Q: What is the target, and where does the antibody sit?

A: It is a PTS EIIB type-1 domain-containing protein from Aerococcaceae. The antibody Fv covers a short helical stretch and a neighboring strand. Every structure and binding effect here is computed, and none is measured.

Q: The target sequence is: MDNSQIATQIVENIGKENIIDFTKCATRLRFKVKDESIINSALIEALDGVSGTTFLNNQFQVFVALGKIQKVFEEVKAIV

The starting design, numbered sequentially along each chain, is: VH: QVQLQQSGPELVKPGASVKISCKASGYNFATYFTNWVKQRPGQGLEWIGRIIAYNGKTNYSEKFKGKATLTADKSSSTAYMHLSSLTSVDSAVYFCARQSSAGRSSHELDYWGQGTSVTVSS VL: DILLTQSPAILSVSPGERVSLSCRASQSILNFLHWYQQRTNGSPRPLIKYSSTLESGIPSRFSGSGSGTDFTLNINSVESEDIADYFCQQRLLDPTTFGAGTKLELK

Modelled complex:
Amino acid sequence: MDNSQIATQIVENIGKENIIDFTKCATRLRFKVKDESIINSALIEALDGVSGTTFLNNQFQVFVALGKIQKVFEEVKAIV
Amino acid sequence: QVQLQQSGPELVKPGASVKISCKASGYNFATYFTNWVKQRPGQGLEWIGRIIAYNGKTNYSEKFKGKATLTADKSSSTAYMHLSSLTSVDSAVYFCARQSSAGRSSHELDYWGQGTSVTVSS
Amino acid sequence: DILLTQSPAILSVSPGERVSLSCRASQSILNFLHWYQQRTNGSPRPLIKYSSTLESGIPSRFSGSGSGTDFTLNINSVESEDIADYFCQQRLLDPTTFGAGTKLELK
């Protein structure tokens, strides 16, 4: 999957309208969401370049490979 | 009525291989990770790895890389674990378990199979 | 790897007693701790998720508490059907890890 496809699948499985805000750190995309119960974390963890998810500091966080995270973040920004 | 039904007990010789099955019913098997866990008497539980049949993605515990191979068949809703080059430390009960997919990054194992006993006899 | 240390290893009780089982993590796992019950010859059964959230169908005599590194499972009044092994599990970080368990047995 290319980075645009990864970003699209992340946003779809969180729910585009469910995203309040998002940022990143060195290893994770970080999403503030309206309702964490509707997120499909297993399908996000199934994506190429995603090694896991967690819910921490009131954010849904997606671990993305270091070589991909900046480009995937930019693609998420273009969608949201 | 989520159910995970595992294959029966295995008695094998050292150096052999075994393939354990885990047939799922009552849910959309393809979209949930299936996890595998080892339990030796008095040793507690060890996570082996997980697989999602949607695209065949796997994650392995470092300890079990080279020992365990996970596969899944969407059409039969069945996960498989192949254990190679068996020795006495591989004698254990092996469980498959469904990974919860809901909400807060939940990695709890919400439904478990009945376990498959593997005995490696010399 | 995150080490989970459960104590005591074995706890002998009479029906009606209140018990507390301990699970301690080698580093903070926030509230990402889950408890399982495993009866003799049975599979693990989910009991409590996220330290304190009771699983559906689990009797209210079970409760959980704690965050960070120190966690407790309580059984308010032990019944004979509660005789089992109890395991904690963390899933803040891969690999997910389990404690060695507490065996709850009858006096």
């Amino acid at each position: 999957m290319d980075n645009s496809q990864i970003a699209t699948q992340i946003v779809e499985n969180i729910g585009k309208e469910n995203i309040i805000d998002f940022t990143k750190c060195a290893t994770r995309l970080r999403f503030k969401v309206k309702d964490e119960s509707i997120i499909n974390s297993a399908l996000i963890e199934a994506l190429d370049g995603v090694s896991g998810t967690t819910f921490l500091n009131n954010q849904f966080q997606v671990f993305v490979a270091l070589g991909k995270i900046q480009k995937v973040f930019e693609e998420v920004k273009a969608i949201v | 009525q989520v159910q995970l039904q595992q294959s029966g007990p295995e008695l094998v010789k050292p150096g052999a291989s075994v393939k354990i099955s885990c047939k799922a019913s009552g849910y959309n098997f393809a979209t949930y990770f299936t996890n595998w866990v080892k339990q030796r008497p008095g040793q507690g539980l060890e996570w082996i790895g997980r697989i999602i049949a949607y695209n065949g993605k796997t994650n392995y515990s470092e300890k079990f890389k080279g020992k365990a191979t996970l596969t899944a068949d969407k059409s039969s809703s069945t996960a498989y674990m192949h254990l190679s080059s068996l020795t006495s430390v591989d004698s254990a009960v092996y469980f498959c378990a469904r990974q919860s997919s809901a909400g807060r990054s939940s990695h709890e194992l919400d439904y478990w199979g009945q376990g498959t006993s593997v005995t490696v006899s010399s | 790897d995150i080490l989970l240390t459960q104590s005591p290893a074995i706890l002998s009780v009479s029906p009606g007693e209140r018990v507390s089982l301990s699970c301690r993590a080698s580093q903070s796992i926030l509230n990402f701790l889950h408890w399982y019950q495993q009866r003799t010859n049975g599979s693990p059964r989910p009991l409590i998720k996220y330290s304190s959230t009771l699983e559906s169908g689990i009797p209210s005599r079970f409760s959980g508490s704690g965050s960070g590194t120190d966690f407790t499972l309580n059984i308010n009044s032990v019944e004979s059907e509660d005789i089992a092994d109890y395991f904690c599990q963390q899933r803040l970080l891969d690999p997910t890890t389990f404690g060695a368990g507490t065996k709850l047995e009858l006096k």

The first step changes VH R to K at position 50, G to N at 103 and R to S at 104, plus VL F to Y at 32. R50 grazes target S51, G103 grazes E36, S37 and I39, R104 rests on E36 and F55, and F32 on F55 and L56. What happens?

A: Predicted binding is essentially unchanged, so the start remains the working design. K50 forms a salt bridge with target E45 and Y32 hydrogen-bonds to the F55 backbone, but S104 gives up arginine's packing. Gains and losses may cancel.

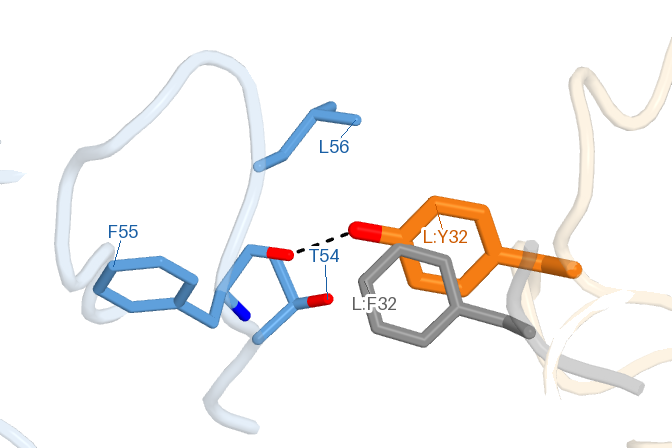
VL F to Y at position 32 beside target T54, F55 and L56, with the old side chain gray, the new orange and the target blue. Here and below, any dashes link polar atoms that lie close in one sampled model; the text counts only contacts that most of the models share.

Q: Next come VH F to G at position 33 and VL F to K at 32. F33 lies against target A42 and E45, and F32 against F55 and L56.

A: The pair is computed to be strongly unfavorable, and no reliable complex emerges. Removing both rings probably strips away too much nonpolar contact.

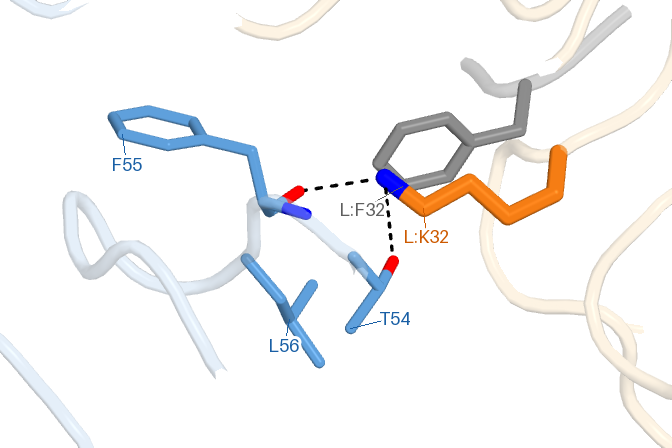
VL F to K at position 32 near target T54, F55 and L56.

Q: What about VH I to F at position 52, where isoleucine touches target A42 and A46?

A: It is predicted to bind far more weakly, with no dependable placement. Alanines let a partner approach the helix closely, perhaps leaving no room for a ring.

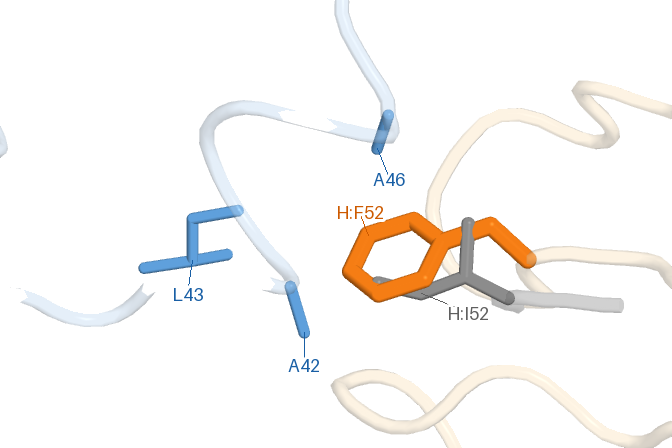
VH I to F at position 52 with target A42, L43 and A46.

Q: Now VH takes F to Y at position 33, I to V at 52, G to S at 103 and S to R at 105. The first three have the contacts already described, and S105 hydrogen-bonds to the backbone of target T53 and T54.

A: This variant is far inferior by the score. Its position on the target is uncertain, and no single mutation can be blamed.

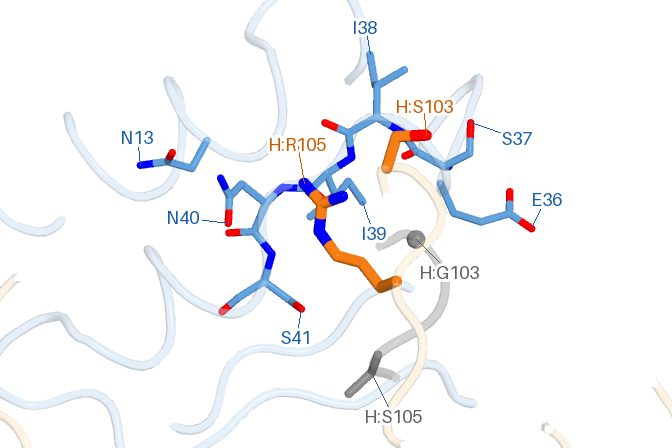
VH S to R at position 105 and G to S at 103, overlaid on the earlier pose near target E36 through S41.

Q: And VH F to T at position 33 with K to N at 57? F33 covers target A42 and E45, while K57 hydrogen-bonds to the backbone of E45, L47 and V50.

A: Together they are predicted to weaken binding greatly, leaving no trustworthy structure. Lysine suits the exposed carbonyls at a helix end, which the shorter asparagine may not reach, though losing the ring could matter as much.

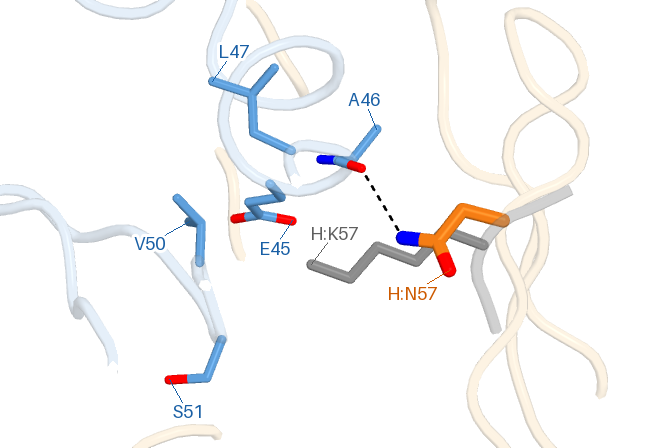
VH K to N at position 57 near target E45, A46, L47 and V50.

Q: The next step has VH Y to D at position 54, S to T at 101 and G to D at 103, plus VL L to N at 30. Y54 leans on target L43, S101's backbone bonds to S41, G103 skims E36, and L30 meets L56.

A: The set is computed to be very unfavorable, with no settled binding mode. Plausibly, both target leucines lose nonpolar partners while D103 brings negative charge near E36.

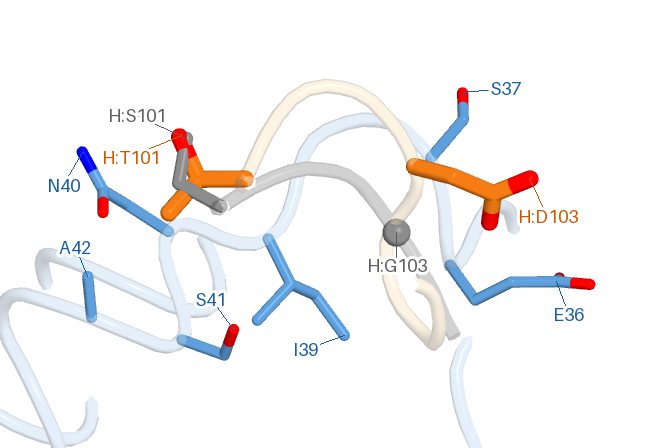
VH S to T at position 101 and G to D at 103, overlaid on the earlier pose near target E36, N40 and S41.

Q: What of VH A to S at position 102, which only brushes target I39?

A: It is predicted to bind more tightly and becomes the working design. S102 only lightly touches I39 and S41, but neighboring G103 gains a backbone-to-backbone hydrogen bond with I39. Serine may help by settling the CDR-H3 loop.

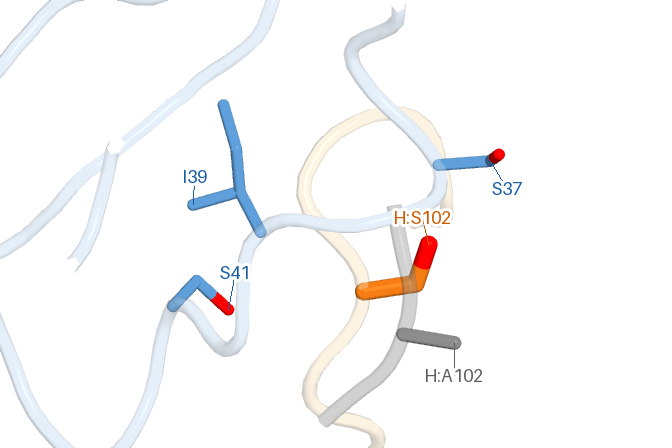
VH A to S at position 102 beside target S37, I39 and S41.

Q: Then come VH S to G at position 102 and G to D at 103, the residues that skim target S41 and bond to I39.

A: Binding is predicted to weaken sharply, and the complex cannot be placed reliably. Moving the glycine may alter the loop's shape, and aspartate may again be repelled by E36.

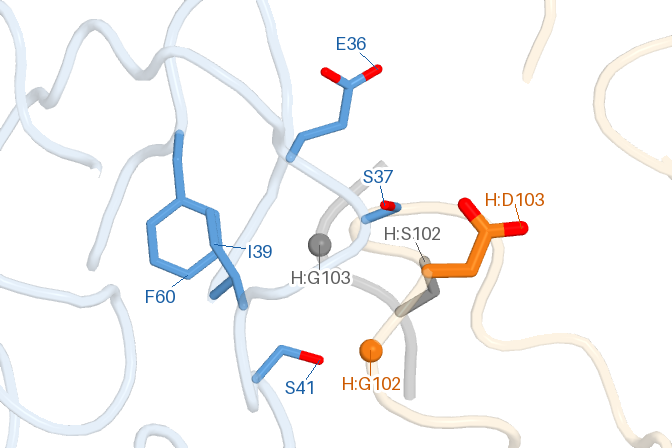
VH S to G at position 102 and G to D at 103 near target E36, S37, I39 and S41.

Q: How does VH G to H at position 103 fare, given glycine's bond to target I39?

A: It is inferior by the score. H103 bonds to the E36 backbone and contacts E36, F55 and F60, but the I39 bond disappears and VH R104 leaves F55. The new contacts apparently do not repay those losses.

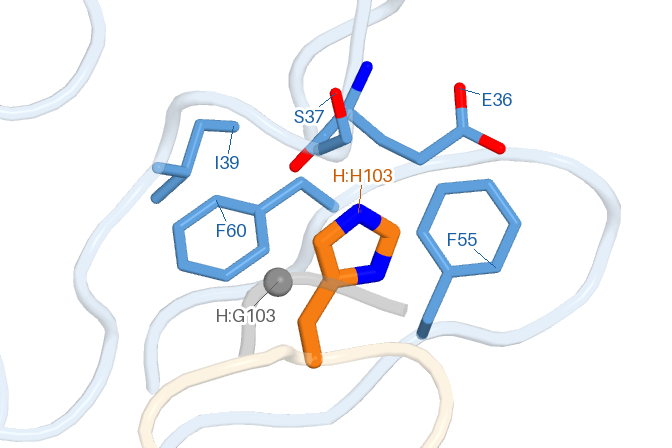
VH G to H at position 103 with target E36, I39, F55 and F60.

Q: And VH I to M at position 52, over target A42 and A46?

A: Methionine is computed to be highly unfavorable. It keeps both contacts and adds L43, and VH R50 gains a salt bridge with E45, while G103 loses its I39 bond. These contacts do not explain so large a drop, though isoleucine's compact shape may matter.

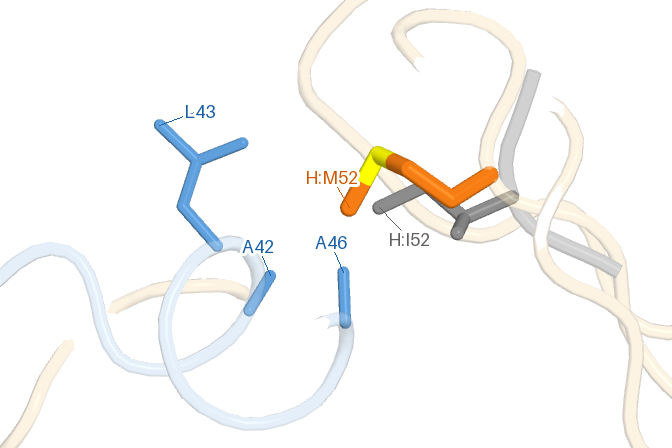
VH I to M at position 52 with target A42, L43 and A46.

Q: Next are VH S to N at position 101 and S to L at 106. S101 now rests on target A42, and S106 has no lasting contact.

A: The pair is predicted to strengthen binding and is carried forward. N101 hydrogen-bonds to N40 and S41, while L106 settles on T54, F55 and F60. VH R104 trades F55 for S37 and a salt bridge with D35, and G103's I39 bond is lost. An amide at the polar edge and a leucine on the aromatic patch both seem well matched, but their effects cannot be separated.

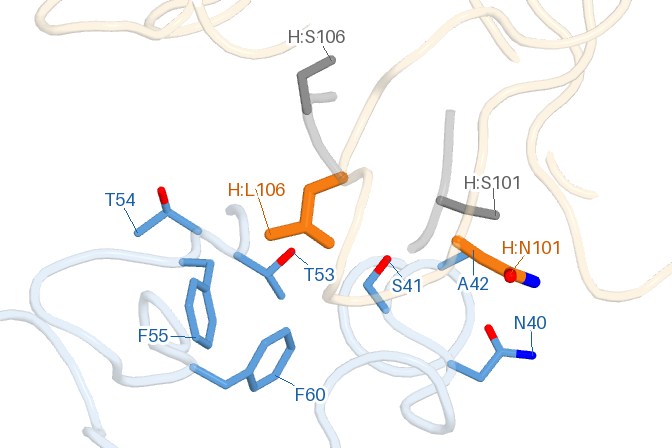
VH S to N at position 101 and S to L at 106 with target N40, S41, T54, F55 and F60.

Q: What about VL L to Y at position 30, against target L56?

A: It is about level by the score and is not kept. Y30 still contacts L56, and VH G103 regains its I39 bond. Either side chain seems able to cover that leucine.

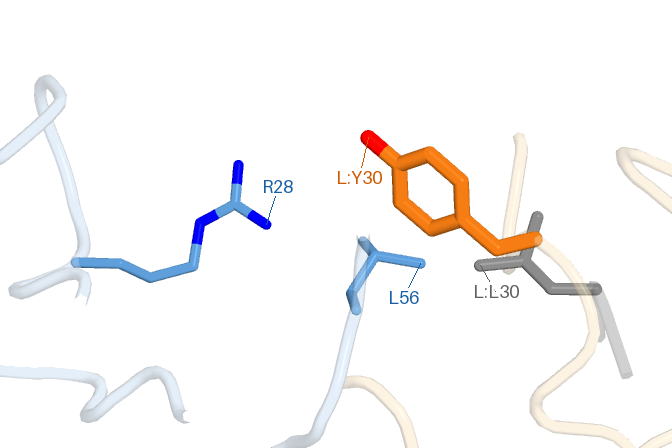
VL L to Y at position 30 near target R28 and L56.

Q: And VH I to Y at position 52, facing target A42 and A46?

A: The variant is predicted to bind much more weakly and has no credible pose. Like the other replacements here, tyrosine probably fits the alanines less snugly than isoleucine.

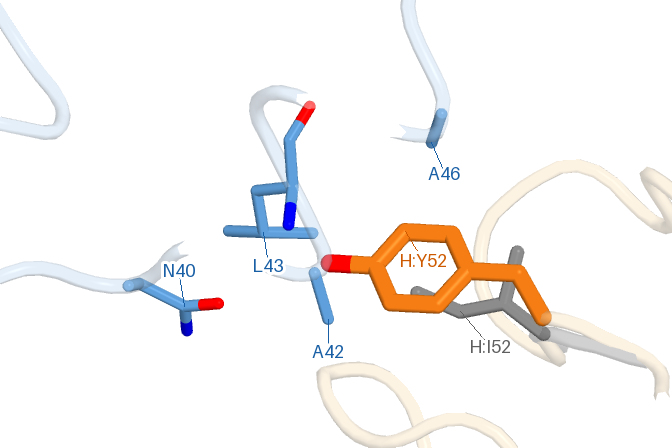
VH I to Y at position 52, overlaid on the earlier pose near target A42, L43 and A46.

Q: Now take VH S to A at position 100, with VL L to Y at 30, F to M at 32 and T to L at 96. S100 grazes target S41, L30 touches L56, F32 now sits on T54, and T96 makes no stable contact.

A: This combination is superior by the score and becomes the working design. Y30 stays on L56, A100 and M32 make only faint contact, and L96 makes no steady one. Elsewhere, VL R91 gains a salt bridge with E45, and the backbones of VH T31 and G103 bond to N40 and I39. The benefit may be indirect, and tyrosine alone made little difference.

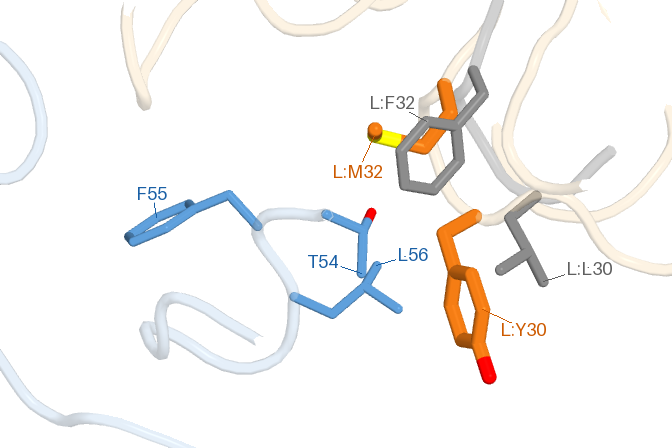
VL F to M at position 32 and L to Y at 30 beside target T54, F55 and L56.

Q: What about VH F to H at position 33, which lies on target A42 and E45?

A: Histidine is computed to be unfavorable and is dropped. It keeps A42 but leaves E45, and VH Q99 loses its hydrogen bond to E45. The larger, nonpolar ring probably supports that arrangement better.

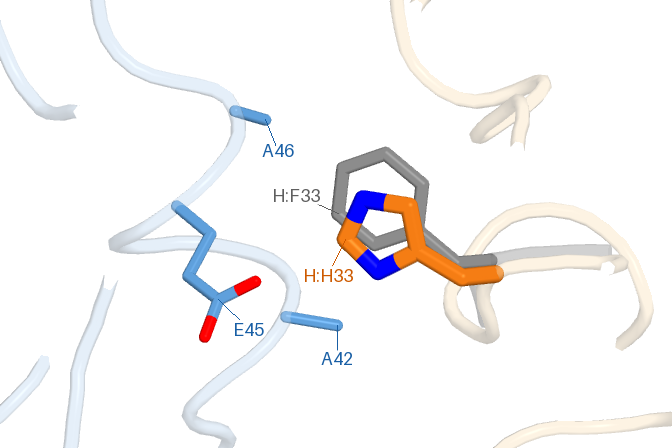
VH F to H at position 33 with target A42, E45 and A46.

Q: Which design is best overall?

A: It is the one carrying VH A100, N101, S102 and L106 with VL Y30, M32 and L96. It is predicted to bind far more tightly than the start, with a confidently modelled interface.

Its sequence is: VH: QVQLQQSGPELVKPGASVKISCKASGYNFATYFTNWVKQRPGQGLEWIGRIIAYNGKTNYSEKFKGKATLTADKSSSTAYMHLSSLTSVDSAVYFCARQANSGRSLHELDYWGQGTSVTVSS VL: DILLTQSPAILSVSPGERVSLSCRASQSIYNMLHWYQQRTNGSPRPLIKYSSTLESGIPSRFSGSGSGTDFTLNINSVESEDIADYFCQQRLLDPLTFGAGTKLELK

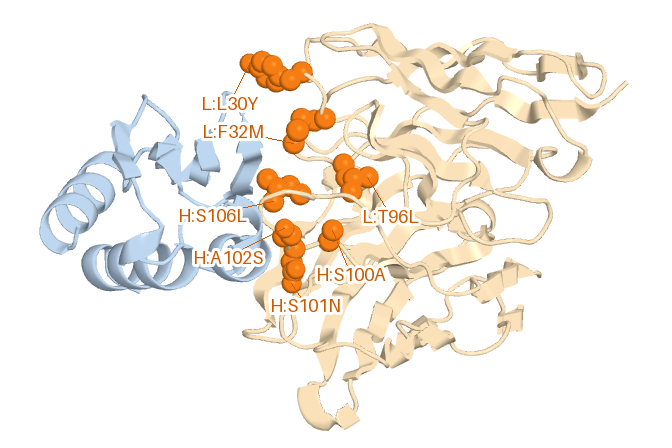
The final complex, with the target pale blue, the binder pale orange and side chains that differ from the start as orange spheres.

Q: What does this target want from a binder?

A: The predictions favor close nonpolar packing on the target helix, with VH F33 and I52 over A42 and A46, and VH Y54 on L43. Target E45 takes polar or positive partners in VH Q99, VH H107 and VL R91, while VH K57 bonds to the backbone at the helix end. Along target E36 to S41, they favor hydrogen bonding from VH N101, S102 and G103, with R104 pairing with E36. The strand takes hydrophobic cover, from VH L106 on T54 and F55 and from VL leucine or tyrosine at position 30 on L56.

They argue against replacing VH I52 or F33, or putting histidine at VH 103. Aspartate there is also suspect, although it appears only alongside other mutations.